The target was the P/Homo B domain of the protease KEX1 from Kluyveromyces lactis. Its binding site combined a stretch of beta strands with a neighboring loop rich in charged residues, and the binder was a 92-residue miniprotein.

Target sequence: VNPQGWLYLPTIVEKQSISNSDEVIESTVSVSAEEFKQNNLKRLEHVTVTVDIDAPYRGHVLVDLISPDGVTSTLATARRLDKNRYGFQNWTFMSVAHWGSSGVGSWKLKVKSTHDNEIVTLKSWRLKMFGETID

Starting binder: SLVKLILEIDLKPNGYIVVVYVQKDGRPYEINVVRNGDELEVVLSAEDDTYEQLESLQRLYERQILPIVLRNVQEVKDRGEKRGFFEEVVND

The two are predicted to dock like this:
């Protein structure tokens, strides 16, 4: 009996940059029903997103994950006390916002900044899924 | 062992956003707690972390940090303010 099903999507290398608060970086990865089934997944319980994002003021960086069903998970909100000058280096967020969903379809990562004239670069991200097993 | 918490609280018309900066076992973690109406979302995060470390943080959150979050959110409301910053220590 498998105690837990999981699906690790490949790392997406983006190398996209924005510098103003009216810009957004969007990046997608698709999950097929076959991939989900082949990895013994019936329903999602949680997901993780590991990012590599350069930024001069990390707390100005907003990160959202949007499921195929349009449900948004707020991975990083504005954080005034997070004054790190390098960004999110191999940083993993764990979210349960999509608990119970199928997980099949297109997933989108959105990266924004709350401030102008600060270059924010999404270098890469990776989605991993964990959930209820088929058997 | 002692775990240091700094809470950054922002009240919103339909709820609140709380960022908890956690210093545990010499490592920094972050917990984002977003209340929007009846929905509550919690996201745990860290640099160079493993699933086991985030699971451990999840248990600490549920047992000790969540009550602290709720108490300090209420304190900001009681002061009639929209933002607050609090320092707390818990024993894990």
């Amino acid at each position: 009996v498998n105690p837990q099903g999981w699906l690790y999507l490949p790392t997406i290398v983006e190398k996209q940059s924005i510098s103003n608060s009216d810009e957004v970086i969007e990046s997608t990865v698709s999950v097929s029903a076959e991939e989900f089934k082949q990895n013994n997944l019936k329903r999602l319980e949680h997901v993780t997103v590991t990012v590599d994002i350069d930024a001069p003021y990390r707390g100005h960086v907003l990160v959202d994950l949007i499921s195929p069903d349009g449900v948004t998970s707020t991975l990083a909100t504005a954080r005034r006390l997070d004054k790190n000058r390098y960004g999110f280096q191999n940083w993993t967020f764990m979210s349960v916002a999509h608990w119970g969903s199928s997980g099949v379809g297109s997933w989108k990562l959105k990266v924004k900044s709350t401030h102008d004239n600060e270059i924010v670069t999404l270098k890469s991200w990776r989605l991993k899924m964990f959930g209820e097993t088929i058997d | 062992s002692l775990v240091k918490l700094i809470l950054e609280i922002d009240l919103k018309p339909n709820g609140y956003i709380v960022v908890v900066y956690v210093q545990k076992d010499g490592r920094p973690y972050e917990i984002n707690v977003v209340r929007n109406g009846d929905e509550l979302e919690v996201v745990l995060s860290a640099e160079d972390d493993t699933y086991e470390q985030l699971e451990s943080l999840q248990r600490l959150y549920e047992r000790q940090i969540l009550p602290i979050v709720l108490r300090n959110v209420q304190e900001v409301k009681d002061r009639g303010e929209k933002r607050g910053f609090f320092e707390e220590v818990v024993n894990d």

In the starting model, the binder's fourth strand paired with the backbone of target T92 and M94, while its sheet met the target loop from R79 to D82. All structures and binding outcomes here were computed, not measured. Each variant was compared with the best design so far, called the parent sequence.

## Variant 1: E47P

With E47P, the binder was predicted to bind slightly more strongly than the parent sequence. The glutamate, on the fourth strand, had rested against target Q89 and W91. Proline kept only W91, but nearby binder D48 gained a backbone hydrogen bond to target T92, and binder D49 a salt bridge to target K128. Proline's rigidity may have helped position the following loop. E47P was kept.

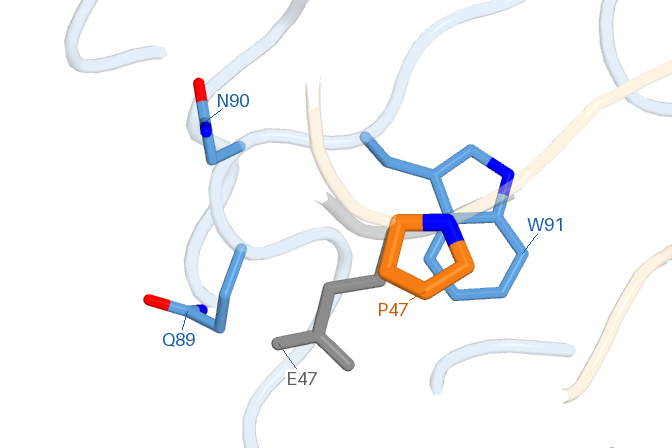
E47P beside target Q89, N90 and W91, with the old side chain gray, the new one orange and target residues blue. Only one of the repeated predictions is pictured each time, with dashes for its possible hydrogen bonds; the text counts only contacts that most of the models share.

## Variant 2: A46G

The A46G variant looked neither better nor worse than the parent sequence in the predictions. This fourth-strand position bonded to target T92 through its backbone, which glycine did too. Binder D48 lost its hydrogen bonds to target N90 at no apparent cost. The mutation was set aside.

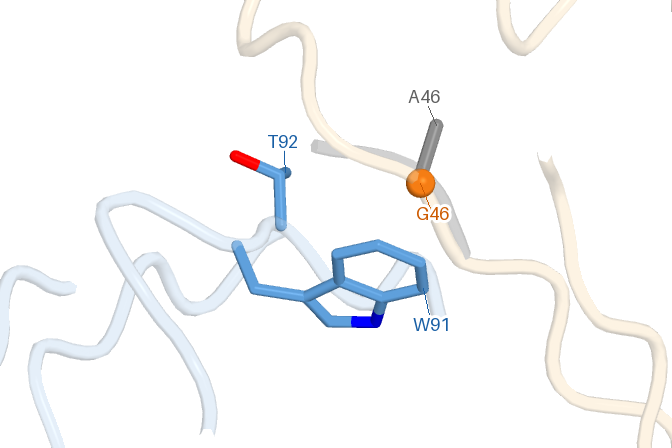
A46G beside target W91 and T92.

## Variant 3: F85V

The binder carrying F85V matched the parent sequence in predicted binding. On the fifth strand, valine touched target L81 as phenylalanine had, suggesting that this hydrophobic contact needed no aromatic ring. The parent sequence stayed.

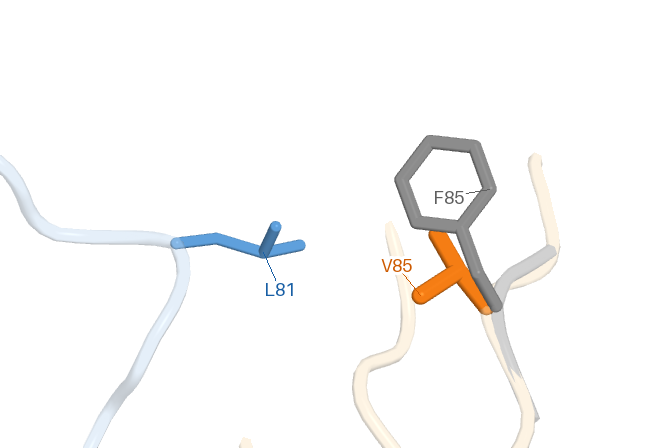
F85V beside target L81.

## Variant 4: E30W and E41L

Combining E30W and E41L made predicted binding far weaker. On the third strand, binder E30 had formed salt bridges with target R58 and R79. Tryptophan lay against both arginines and several aromatic residues, but offered no negative charge. On the fourth strand, leucine gave up binder E41's hydrogen bonds to target S73 and T74. Lost polar pairing was a plausible cause, though neither mutation was tested alone. Both were dropped.

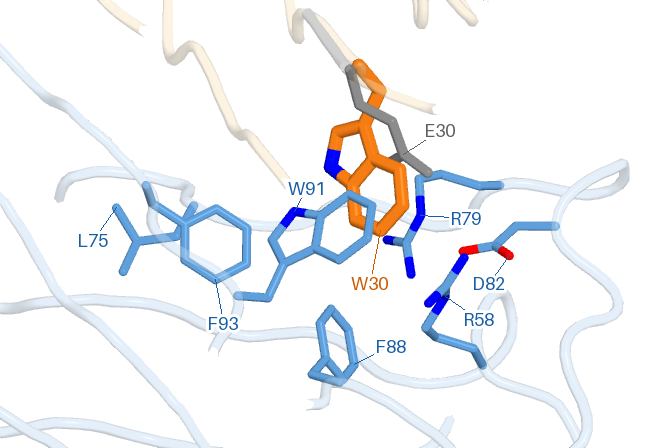
E30W among target R58, R79, D82, F88, W91 and F93.

## Variant 5: Y21D and R83E

The Y21D and R83E variant was modeled as a far worse binder and was discarded. On the second strand, binder Y21 had leaned on target L81 and D82, whereas the short aspartate made no lasting contact. Binder E8 also lost hydrogen bonds to that loop. On the fifth strand, R83E replaced a like-charge pairing with a salt bridge to target R80. That seemed favorable, making the missing tyrosine the likelier cause.

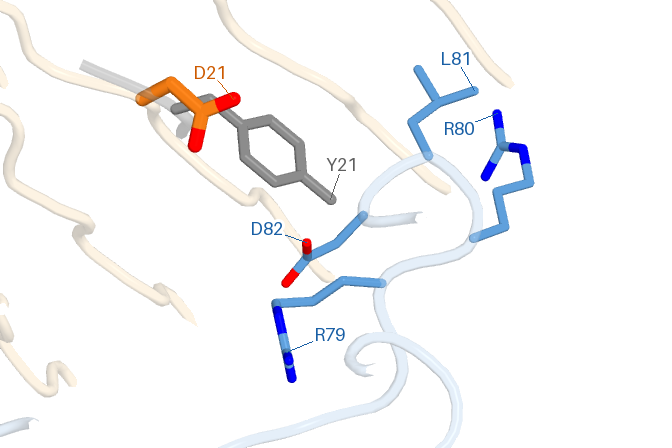
Y21D beside target R79, R80, L81 and D82.

## Variant 6: A46G and Y51E

Carrying A46G and Y51E, the binder equaled the parent sequence in computed binding. Glycine again preserved the backbone bond to target T92. In the binder's helix, Y51 had touched target M94 and F130, while glutamate reached only F130, so the ring appeared dispensable. The pair was not adopted.

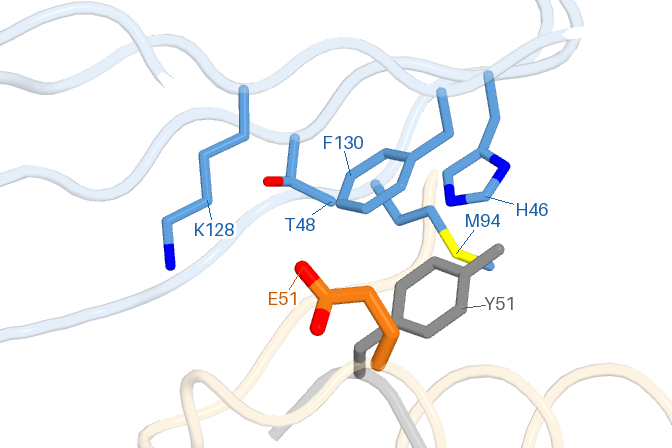
Y51E near target H46, M94, K128 and F130.

## Variant 7: A46G and F85V

Together, A46G and F85V gave slightly stronger predicted binding. Glycine retained the backbone bond to target T92, and valine the contact with target L81. Binder Y21 gained a hydrogen bond to the backbone of target D82, while binder D48 lost one to target N90. Each mutation had been neutral alone, and the contacts did not explain their small joint benefit. Both joined the parent sequence.

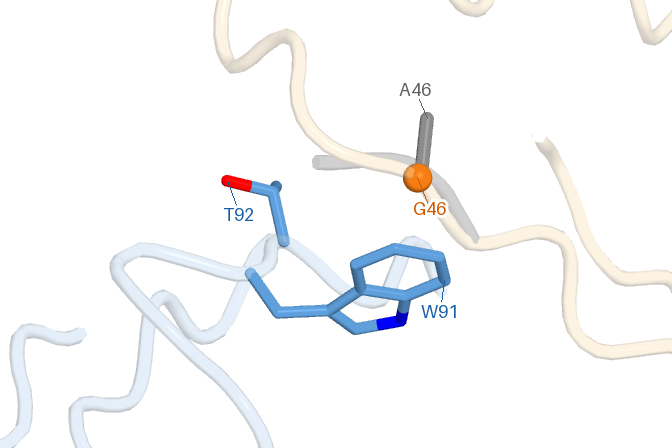
A46G next to target W91 and T92.

## Variant 8: G46Y

The G46Y variant looked about as good as the parent sequence in the model. Tyrosine kept glycine's backbone bond to target T92 and added packing against that residue. With alanine, glycine and tyrosine all tolerated, the backbone seemed to matter more here than the side chain. Glycine stayed.

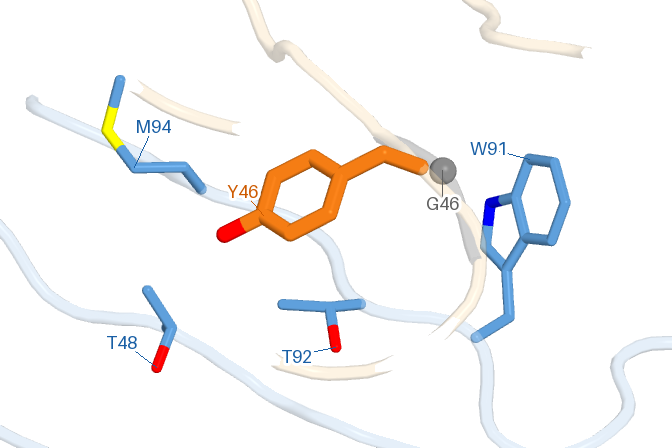
G46Y near target T48, W91, T92 and M94.

## Variant 9: E8G

The binder bearing E8G was predicted to match the parent sequence. On the first strand, E8 had contacted target R79, R80 and L81, with hydrogen bonds to the loop and a salt bridge to R80. Glycine only grazed the loop, but binder I9, D10 and G84 picked up contacts with target R80, perhaps compensating. Glutamate was retained.

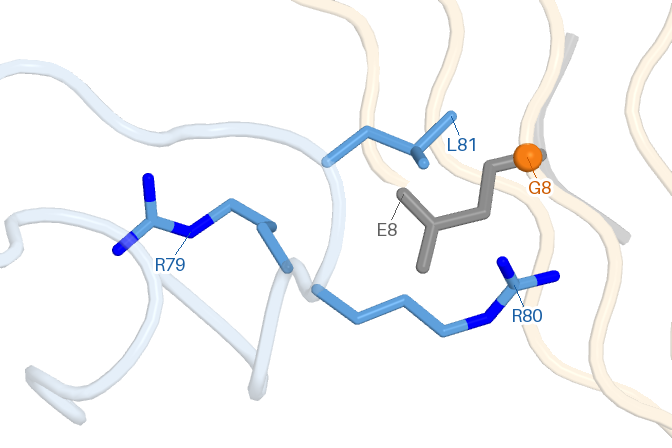
E8G beside target R79, R80 and L81.

## Variant 10: N32Q and E41A

With N32Q and E41A, predicted binding was about as strong as before. Alanine lost binder E41's contacts with target S73 and T74. On the third strand, binder N32 had hydrogen-bonded to target T77, and the longer glutamine reached the backbones of both T74 and T77, possibly offsetting the loss. Tolerance of E41A hinted that E30W had been the costlier part of variant 4. Neither mutation was kept.

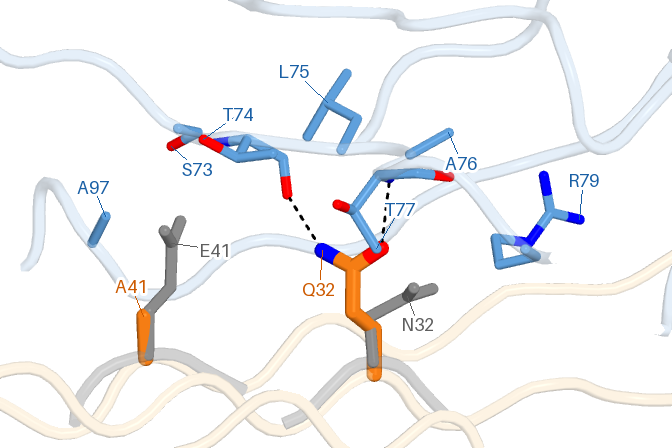
N32Q and E41A along target S73 through T77.

## Variant 11: Y21W

The Y21W variant looked like a far worse binder in the predictions and was dropped. Tryptophan still touched target D82, but lost tyrosine's hydrogen bond to that backbone and its packing against target L81. Binder E8 also lost contacts with the loop. The bulkier ring probably fitted poorly where tyrosine could supply both packing and a hydroxyl.

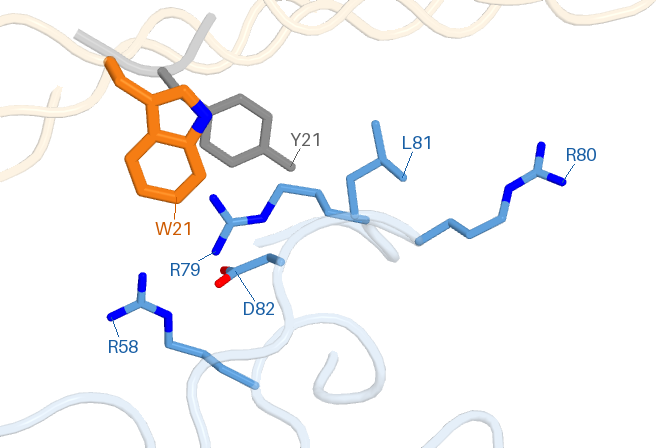
Y21W near target R58 and R79 through D82.

## Variant 12: D48S

Carrying D48S, the binder was level with the parent sequence in modeled binding. In the loop after the fourth strand, aspartate had only brushed target T92 in this parent's model. Serine made a backbone hydrogen bond to it, a kind of contact aspartate had also made earlier. D48S was not kept.

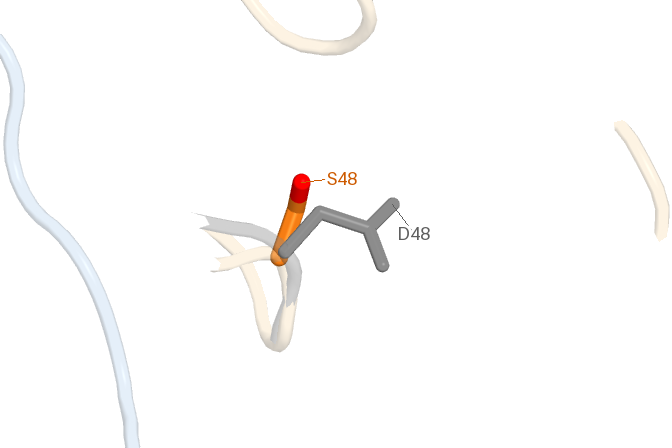
D48S, with no target residue close enough to be drawn.

## Variant 13: L44F and E55V

With L44F and E55V, the binder was predicted to bind more strongly than the parent sequence. On the fourth strand, phenylalanine kept leucine's backbone bond to target M94 and added packing against it. In the helix, binder E55 had made no stable contact, whereas valine also reached target M94. Enclosing this methionine in hydrophobic side chains likely helped, though the two contributions could not be separated. Both were carried forward.

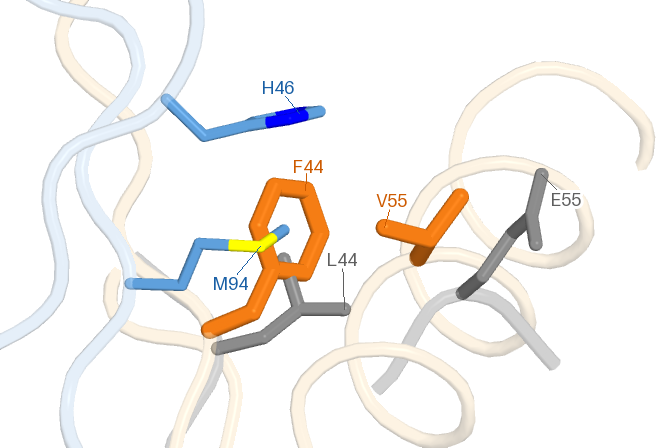
L44F and E55V near target H46 and M94.

## Variant 14: R83E

The R83E variant looked no stronger or weaker in the predictions, so arginine stayed. Glutamate turned the like-charge encounter with target R80 into a salt bridge, but binder D49 lost its bridge to target K128, perhaps canceling the gain. Although obtained on a later parent sequence, this result further implicated Y21D in variant 5.

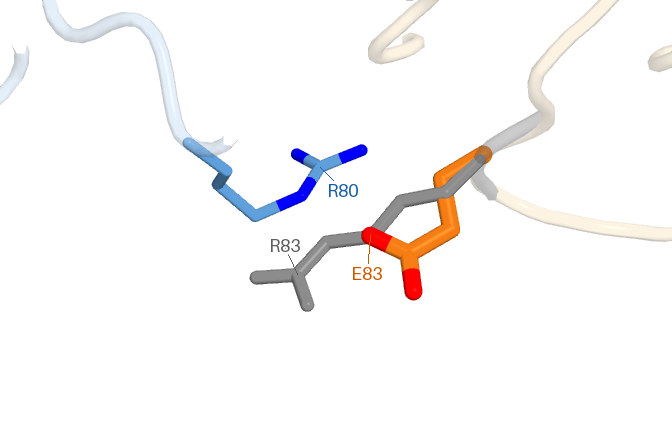
R83E beside target R80.

## Variant 15: D49A and Y51E

The binder carrying D49A and Y51E matched the parent sequence in predicted binding. Alanine removed the binder loop's salt bridge to target K128. Glutamate in the helix formed a replacement and still touched target F130, while giving up tyrosine's contacts with target H46 and M94. The lysine seemed to accept an acidic partner from either position. Neither mutation was adopted.

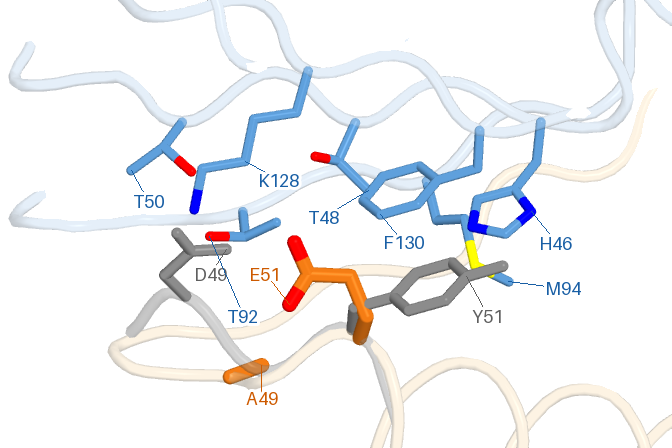
D49A and Y51E near target H46, T92, M94, K128 and F130.

## What the predictions favored

The best design was variant 13, carrying L44F, A46G, E47P, E55V and F85V. It was predicted to bind far better than the start, with a confidently modeled interface.

Final binder: SLVKLILEIDLKPNGYIVVVYVQKDGRPYEINVVRNGDELEVVFSGPDDTYEQLVSLQRLYERQILPIVLRNVQEVKDRGEKRGVFEEVVND

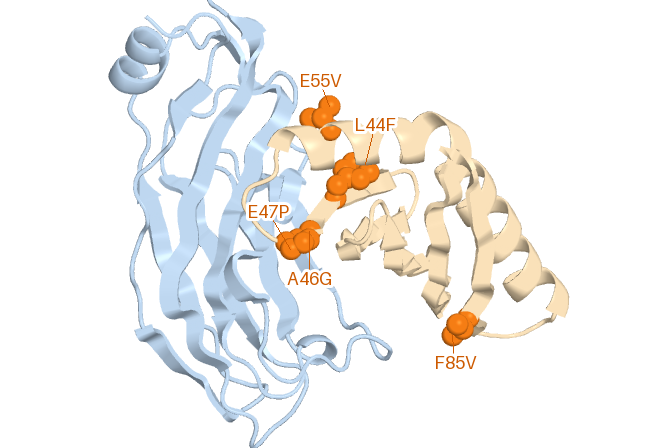
The final complex, with the target pale blue, the binder pale orange and side chains that differ from the start as orange spheres.

The predictions favored a binder strand paired with target T92 and M94 through the backbones of positions 46 and 44, with hydrophobic side chains at 44 and 55 around the methionine. Proline at binder position 47 helped slightly, as did glycine at 46 combined with valine at 85.

At the target's charged loop, the models preferred tyrosine at binder position 21 and probably an acid at 30, facing target R58 and R79. The changes to avoid were tryptophan at binder position 21, very likely aspartate there, and the joint replacement of the glutamates at 30 and 41 with large hydrophobic residues. Binder positions 8, 48, 49, 51 and 83 tolerated the substitutions tried, and a new hydrogen bond or salt bridge did not by itself ensure stronger predicted binding.